# Shaping a minibinder against an NlpC/P60 domain

The surface this binder covers is a short helix and the loops around it, where acidic side chains lie among leucines and aromatic rings. It belongs to an NlpC/P60 domain-containing protein from Actinomycetota.

Target sequence: MSEVRKRIVAAARWGIRNEPRIHYAQVRPFPLTRELPLTTDCSGFATLCYFLAGAPDPNGLGYDGHGWTGTLLEEMENVDRRAVLRGDVVVWGEYPGHHCAIVLEPGEDPLLASHGQERGPIEIRFSIESRYQPAEVTWLSSLP

Starting binder: SAEEEYQRLKAEADLHFYRARQLLKKARRDIAYLASALEEAREIARLLRRMLRIAIETRSREQLEDVARLAERLRRVIREAERIYRRAQ

Here is the predicted structure of the unmutated complex.
Amino acid sequence: MSEVRKRIVAAARWGIRNEPRIHYAQVRPFPLTRELPLTTDCSGFATLCYFLAGAPDPNGLGYDGHGWTGTLLEEMENVDRRAVLRGDVVVWGEYPGHHCAIVLEPGEDPLLASHGQERGPIEIRFSIESRYQPAEVTWLSSLP
Amino acid sequence: SAEEEYQRLKAEADLHFYRARQLLKKARRDIAYLASALEEAREIARLLRRMLRIAIETRSREQLEDVARLAERLRRVIREAERIYRRAQ
């Protein structure tokens, strides 16, 4: 497993540990900082995790804070469900998409870090999150 | 209104960006898709010029900065198209 992928997962787990201080809103530019409290949305949180990991911007925008699910779908490569790795991203909804999450653990029912309106970032199984997101699913990777 | 028109144009441009990127992904494996990707890019350029006109007329700093970000996005699409073309030579 690449070191970058490990760092993305570590950033996502940092977000989960700090869930009460990470609030949900669709702010742009979204924050690219470890300082708490912070406010961001699902794609802003995913992008923050990539930023903290030292990864290339999964939106292809040079970390300008204006990424969203549409630009994740635009920039990242579609991967087969069976080829999904830690740090990859899942998006619910056909373009422009309406929710995304980071893969913490791949497998038959991937474990995800998902940041939504009800709470800060949470750990949740793909099957459970999909009950709230009855839409087409796209699995995305921008890393080896 | 001018704001409503700007937002409609932006939504349309975003769709063409998505289409262009999907066509470029295909073009890496089949050069026949490159022409279609460039057609999408041309439409984006047309939409950005209309958005720029609105931003100037309304003297909107936010819209001017937004158009500048979109223009940089388009430049990256065109550079990728060039790389694909050169690789196919």

The 89-residue minibinder meets this surface with its first and third helices. Each round mutates the parent, meaning the best design so far. All structures, and all verdicts on whether binding rises, falls or holds steady, come from computation rather than measurement.

## Round 1

What does Glu72Ala, in the binder's third helix, do?

It is predicted to be harmless, and the parent stays. Neither glutamate nor alanine keeps steady contact with the target, so the lost charge apparently matters little.

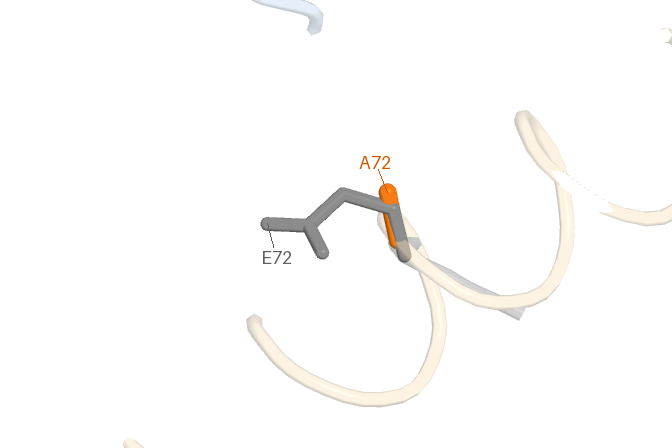
Glu72Ala, with the old side chain gray and the new one orange; target residues, blue in other close-ups, are too distant to be drawn. Throughout, dashed lines are the polar contacts of just the one model drawn; some don't hold up in repeat predictions, and the text doesn't count them.

## Round 2

How does the binder fare with Arg28Asp in helix 1 and Arg69Thr in helix 3?

It is predicted to bind far more weakly, so both are dropped. Arg28 forms a salt bridge with target Glu77, and Arg69 rests against target His66; the variant has no reliable placement. Aspartate may repel Glu77 and threonine may fall short of His66, but their effects cannot be separated.

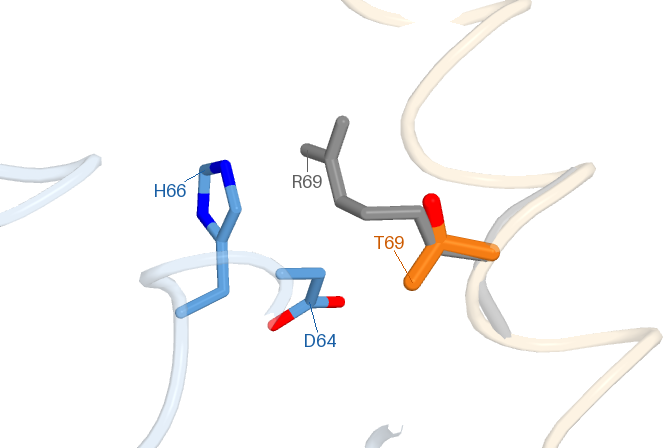
Arg69Thr with target Asp64 and His66.

## Round 3

What follows from Tyr18Leu, in helix 1?

Much weaker binding is predicted, and tyrosine stays. Its ring lies against target Leu73, Glu74 and Tyr95, whereas the leucine variant cannot be positioned with confidence. A hydrophobic side chain alone seems a poor substitute for that broad ring.

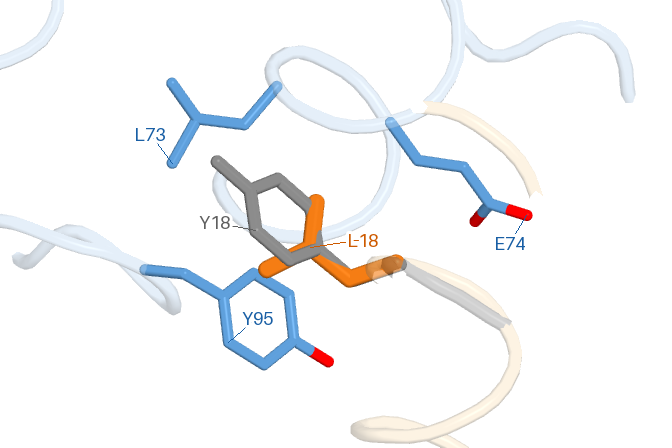
Tyr18Leu with target Leu73, Glu74 and Tyr95.

## Round 4

How does Gln22Val, one turn along, compare?

The variant is predicted to bind more weakly and is set aside. Glutamine hydrogen-bonds to the backbone of target Leu73. Valine's side chain cannot, which may be why its complex is uncertain.

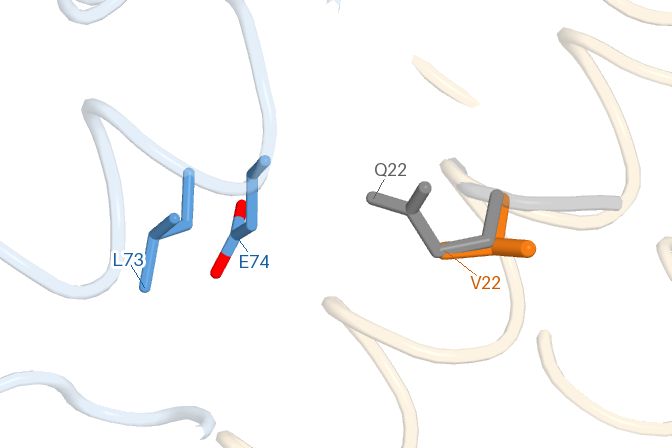
Gln22Val with target Leu73 and Glu74.

## Round 5

What happens with Arg21Ser, also in helix 1?

The binder is predicted to bind more tightly and becomes the parent. Arginine touches target Glu74 and forms salt bridges with Glu74 and Glu75; serine keeps only the packing against Glu74. These contacts do not explain the gain, though exposed salt bridges can cost as much in lost hydration and mobility as they repay.

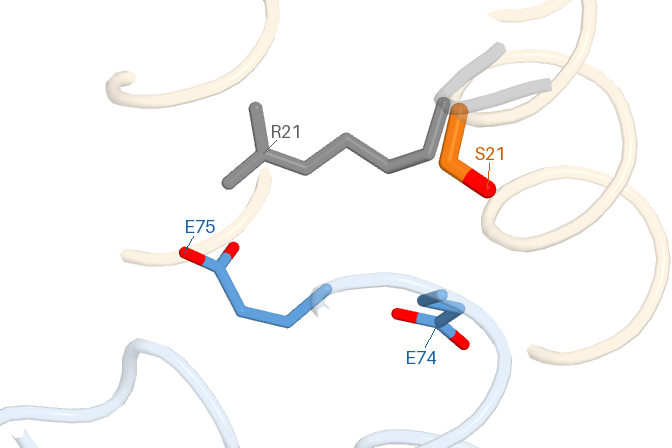
Arg21Ser with target Glu74 and Glu75.

## Round 6

What is the effect of Phe17Ile, in the same helix?

It is predicted to be helpful and is carried forward. Phenylalanine only grazes target Glu74, while isoleucine settles against it, perhaps fitting the glutamate's carbon stem better. Binder Gln22 regains its bond to Leu73, absent in the parent. Binder Arg76 trades packing on target Leu61 for Gly60 and adds a salt bridge to Glu75.

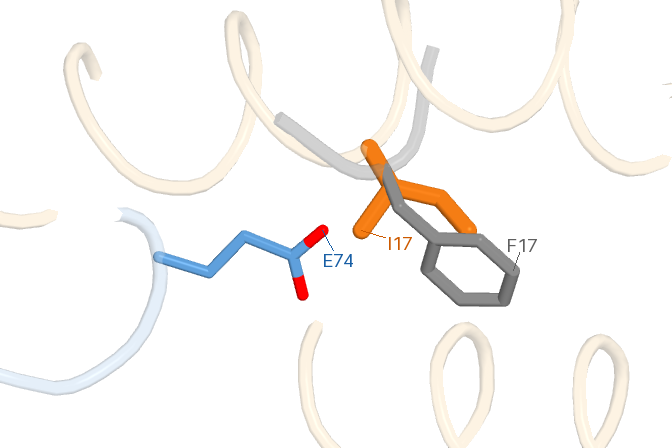
Phe17Ile with target Glu74.

## Round 7

What about Ala32Ser, in helix 2?

Predicted binding is essentially unchanged, so alanine remains. Neither residue has a lasting target contact, leaving the added hydroxyl no evident partner across the interface.

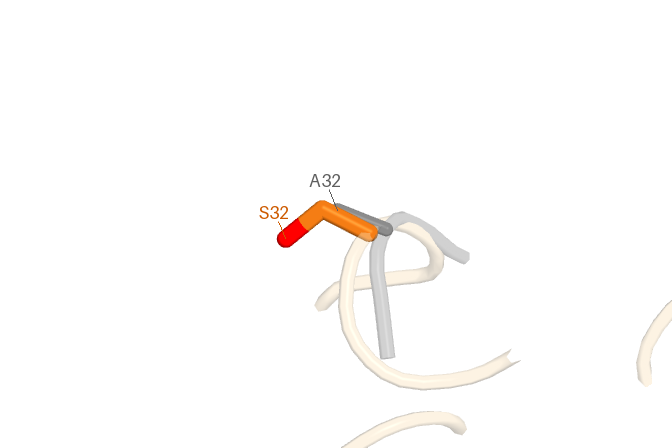
Ala32Ser, with no target residue near enough to show.

## Round 8

How does the binder respond to Gln22His?

It is predicted to bind much more weakly, and the parent stands. Glutamine's bond to the target Leu73 backbone gives way to a complex with no trustworthy arrangement. Histidine can donate hydrogen bonds, so this result and valine's suggest that glutamine's reach and shape matter.

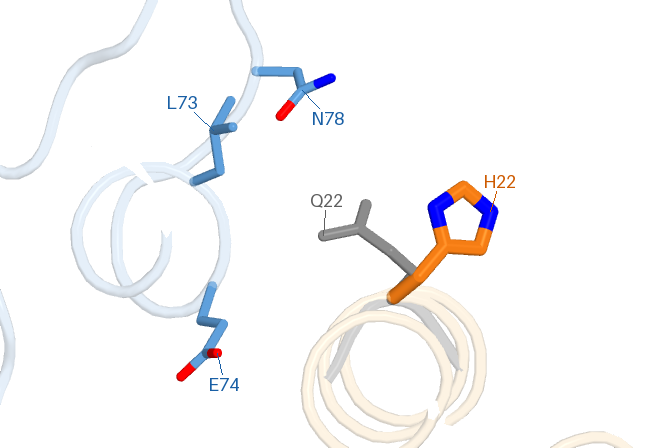
Gln22His with target Leu73, Glu74 and Asn78.

## Round 9

What do Asp14Leu and Tyr18Val do together in helix 1?

The pair is predicted to be very harmful and is discarded. Asp14 touches target Trp68 and Tyr95 and makes a backbone hydrogen bond with Tyr95; leucine holds none of these. Valine retains Leu73 and Tyr95 but exchanges Glu74 for Gly70.

Binder Gln22 and Lys25 pick up target Asn78, while Lys25 lets go of Glu74 and Glu77, and binder Arg69 leaves His66. The helix seems to shift, though neither mutation can be singled out.

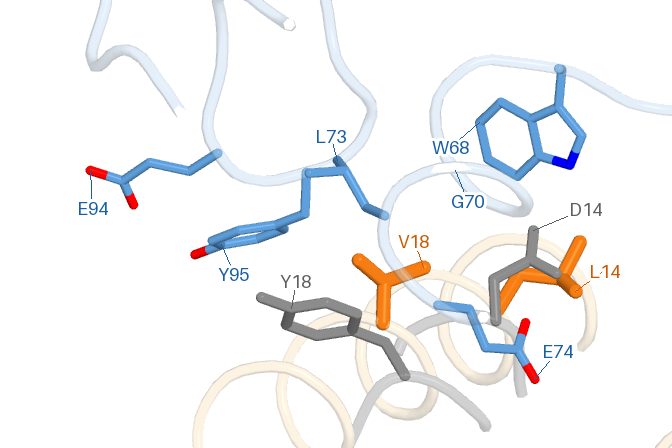
Tyr18Val and Asp14Leu with target Trp68, Gly70, Leu73, Glu74, Glu94 and Tyr95.

## Round 10

What does Asp14Phe bring?

Far weaker binding is predicted, so aspartate stays. Phenylalanine preserves the packing on target Trp68 and Tyr95 and the backbone bond, but binder Gln22 loses its bond to Leu73. The contacts explain little of so large a drop.

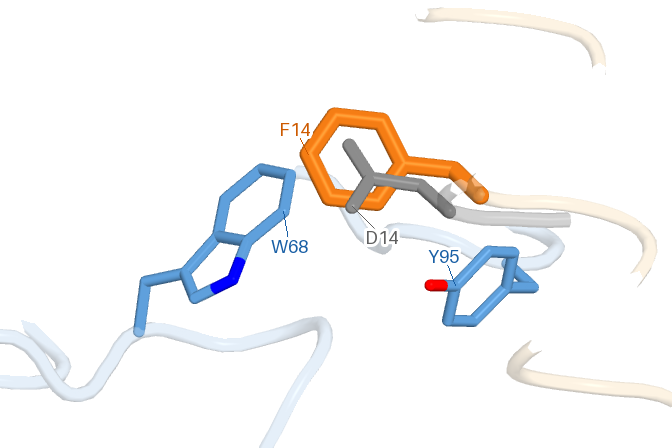
Asp14Phe with target Trp68 and Tyr95.

## Round 11

How does Tyr18Ala turn out?

It is predicted to be severely harmful and is not kept. A methyl group replaces the ring spanning target Leu73, Glu74 and Tyr95, and no dependable binding position emerges. As with leucine, the missing aromatic surface is the likely cause.

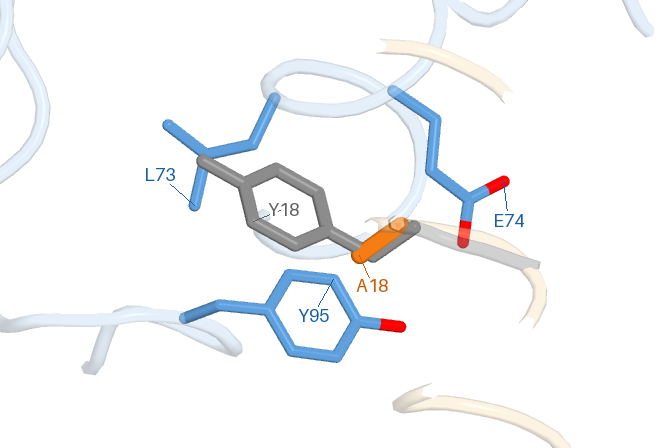
Tyr18Ala with target Leu73, Glu74 and Tyr95.

## Round 12

What results from combining Tyr18Lys and Arg69Asn?

This variant is predicted to bind far more weakly, leaving the parent in place. The binder docks differently: Lys18 has none of tyrosine's contacts, and Asn69 merely brushes target His98 instead of resting on His66. Losing the ring could suffice, given earlier rounds, but both mutations may contribute.

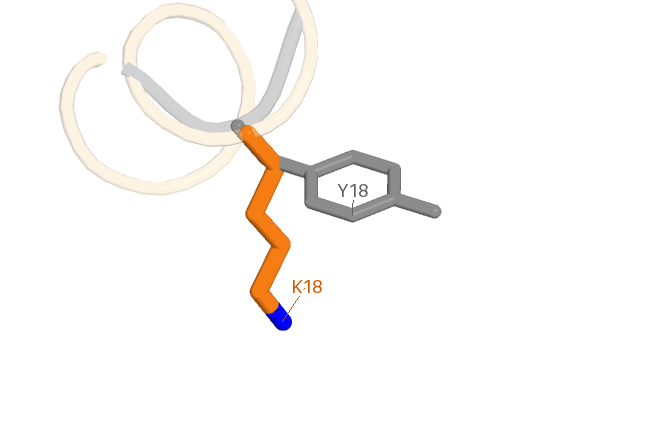
Tyr18Lys, with no target residue within drawing distance.

## Round 13

And Asp14Pro?

It is predicted to be strongly harmful and is rejected. Proline keeps the packing and backbone bond with target Tyr95 but loses Trp68. Binder Gln22 also releases Leu73, and binder Lys25 leaves Glu77. Proline may distort the helix, although the leucine and phenylalanine results point to a broader preference for aspartate.

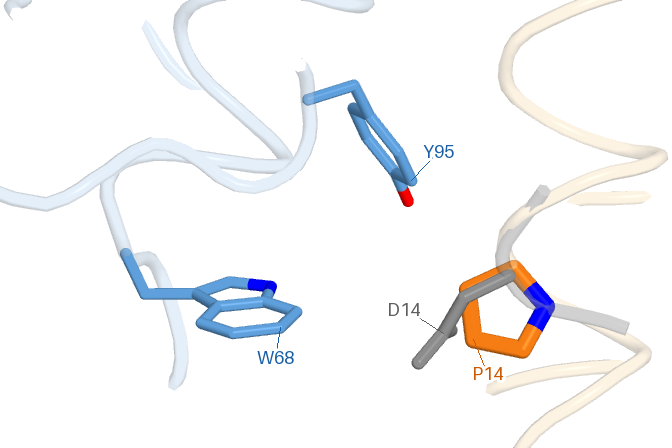
Asp14Pro with target Trp68 and Tyr95.

## Round 14

What does Arg76Lys, in helix 3, change?

Tighter binding is predicted, making this the new parent. Lysine retains the hydrogen bond to the target Gly60 backbone and the salt bridge with Glu75. Packing on Gly60 disappears, as does binder Asp14's packing on Tyr95. The smaller charged tip may suit this site, but the contacts show no clear reason for the gain.

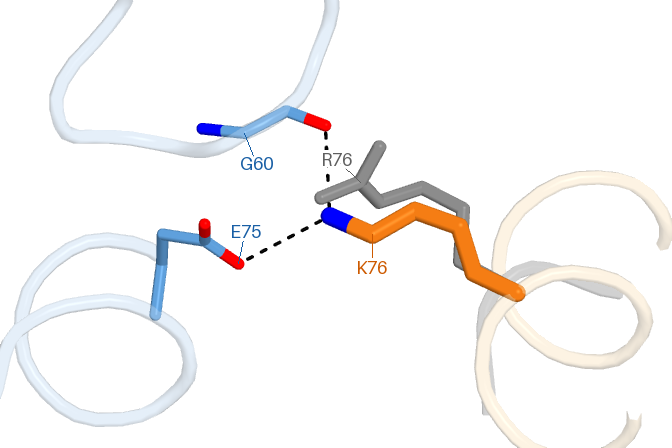
Arg76Lys with target Gly60 and Glu75.

## Round 15

How do Gln22Lys in helix 1 and Arg73Gln in helix 3 perform together?

They are predicted to be very harmful, and neither is adopted. Binder Arg73 packs against target Leu61 and pairs with Glu74, a salt bridge that neutral glutamine cannot form. Gln22, the earlier partner of target Leu73, goes too. The variant's placement is unreliable, and either loss could be responsible.

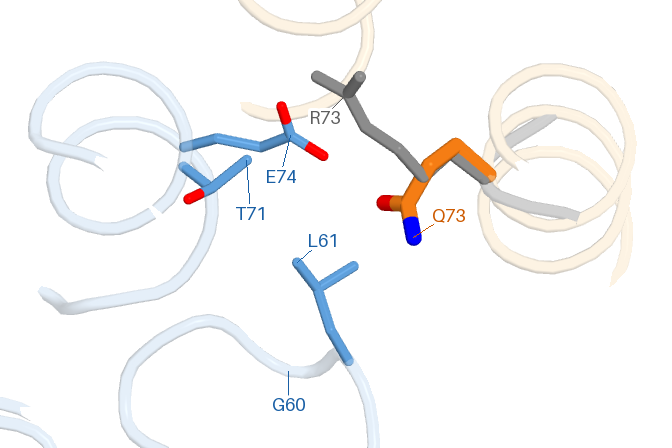
Arg73Gln with target Gly60, Leu61, Thr71 and Glu74.

## Round 16

What comes of Leu15His, in helix 1?

The binder is predicted to bind about as tightly as before, so leucine is retained. Both side chains lean on target Tyr95, and binder Asp14 recovers its packing there. This contact appears to accept a polar ring as readily as leucine.

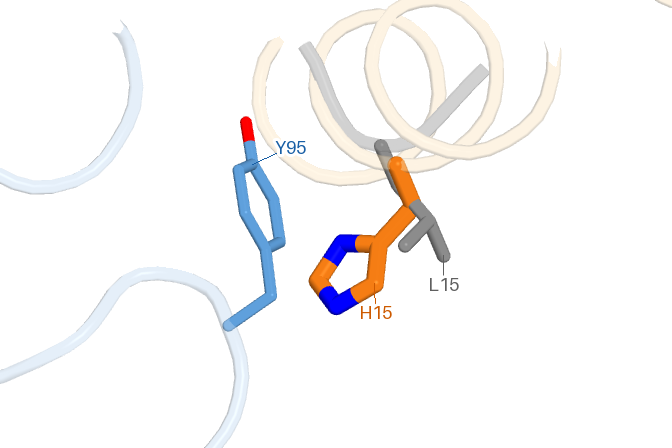
Leu15His with target Tyr95.

## Round 17

What does Tyr18Ala do now that the parent carries Lys76?

Again the variant is predicted to bind much more weakly, and tyrosine remains. Without the ring against target Leu73, Glu74 and Tyr95, the binder has no convincing position. Lys76 evidently does not compensate.

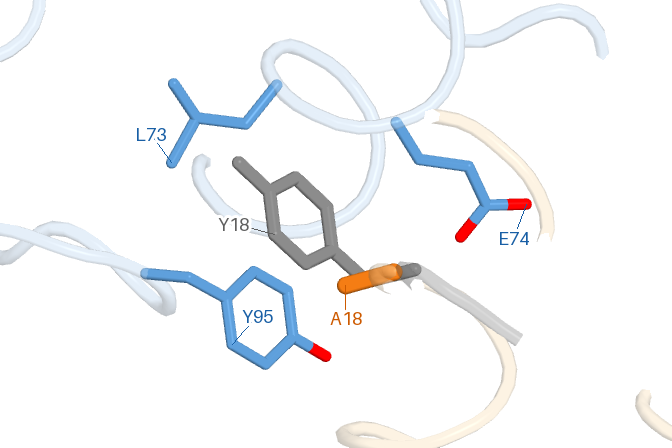
Tyr18Ala alongside target Leu73, Glu74 and Tyr95.

## Round 18

What do the binder mutations Met51Leu in helix 2 and Leu74Tyr in helix 3 do?

Together they are predicted to be helpful, and both are kept. Neither position contacts the target steadily before or after. They may alter how the binder's own helices pack, but that is conjecture, and neither can be credited alone.

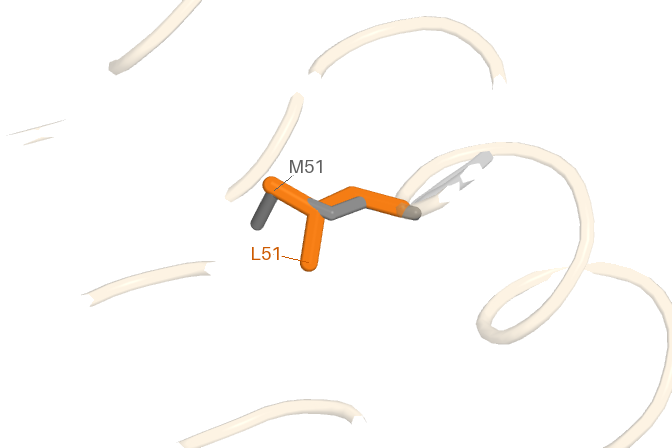
Met51Leu, with no target residue close enough to appear.

## The resulting design

The best design carries Phe17Ile, Arg21Ser, Met51Leu, Leu74Tyr and Arg76Lys. It is predicted to bind far more tightly than the starting binder, with a confidently modelled interface.

Final sequence: SAEEEYQRLKAEADLHIYRASQLLKKARRDIAYLASALEEAREIARLLRRLLRIAIETRSREQLEDVARLAERYRKVIREAERIYRRAQ

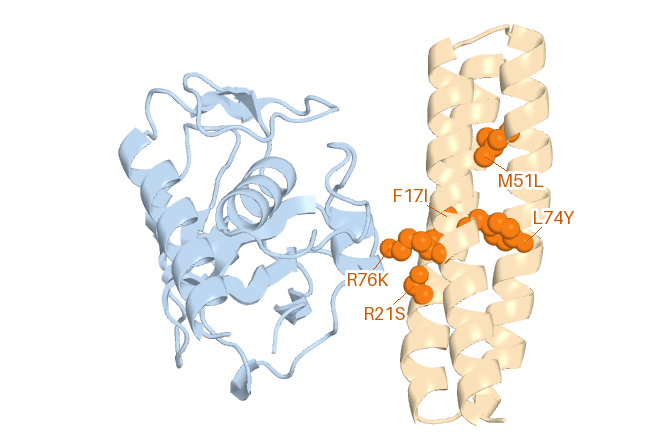
The whole final complex, with the target pale blue, the binder pale orange and side chains that differ from the start as orange spheres.

## What this target wants

On the binder's first helix, the predictions favor Tyr18 across target Leu73, Glu74 and Tyr95, and Asp14 beside Trp68 and Tyr95. They prefer isoleucine at 17 and a small serine at 21 against Glu74, and accept leucine or histidine at 15. Glutamine is favored at 22, although in the final model it is binder Lys25 that bonds to the Leu73 backbone, along with those of Glu74 and Met76.

Positive side chains meet the acidic patch: binder Arg28 pairs with Glu77, Arg73 with Glu74, and Lys76 with Glu75 while also bonding to Gly60. Binder Arg69 covers His66. The three arginines were changed only in double mutants, so their individual worth is uncertain.

The predictions argue against trading Tyr18 for a smaller, nonaromatic residue, making position 14 hydrophobic or proline, and replacing Gln22. Nor do they reward every salt bridge, since serine outperforms arginine at 21.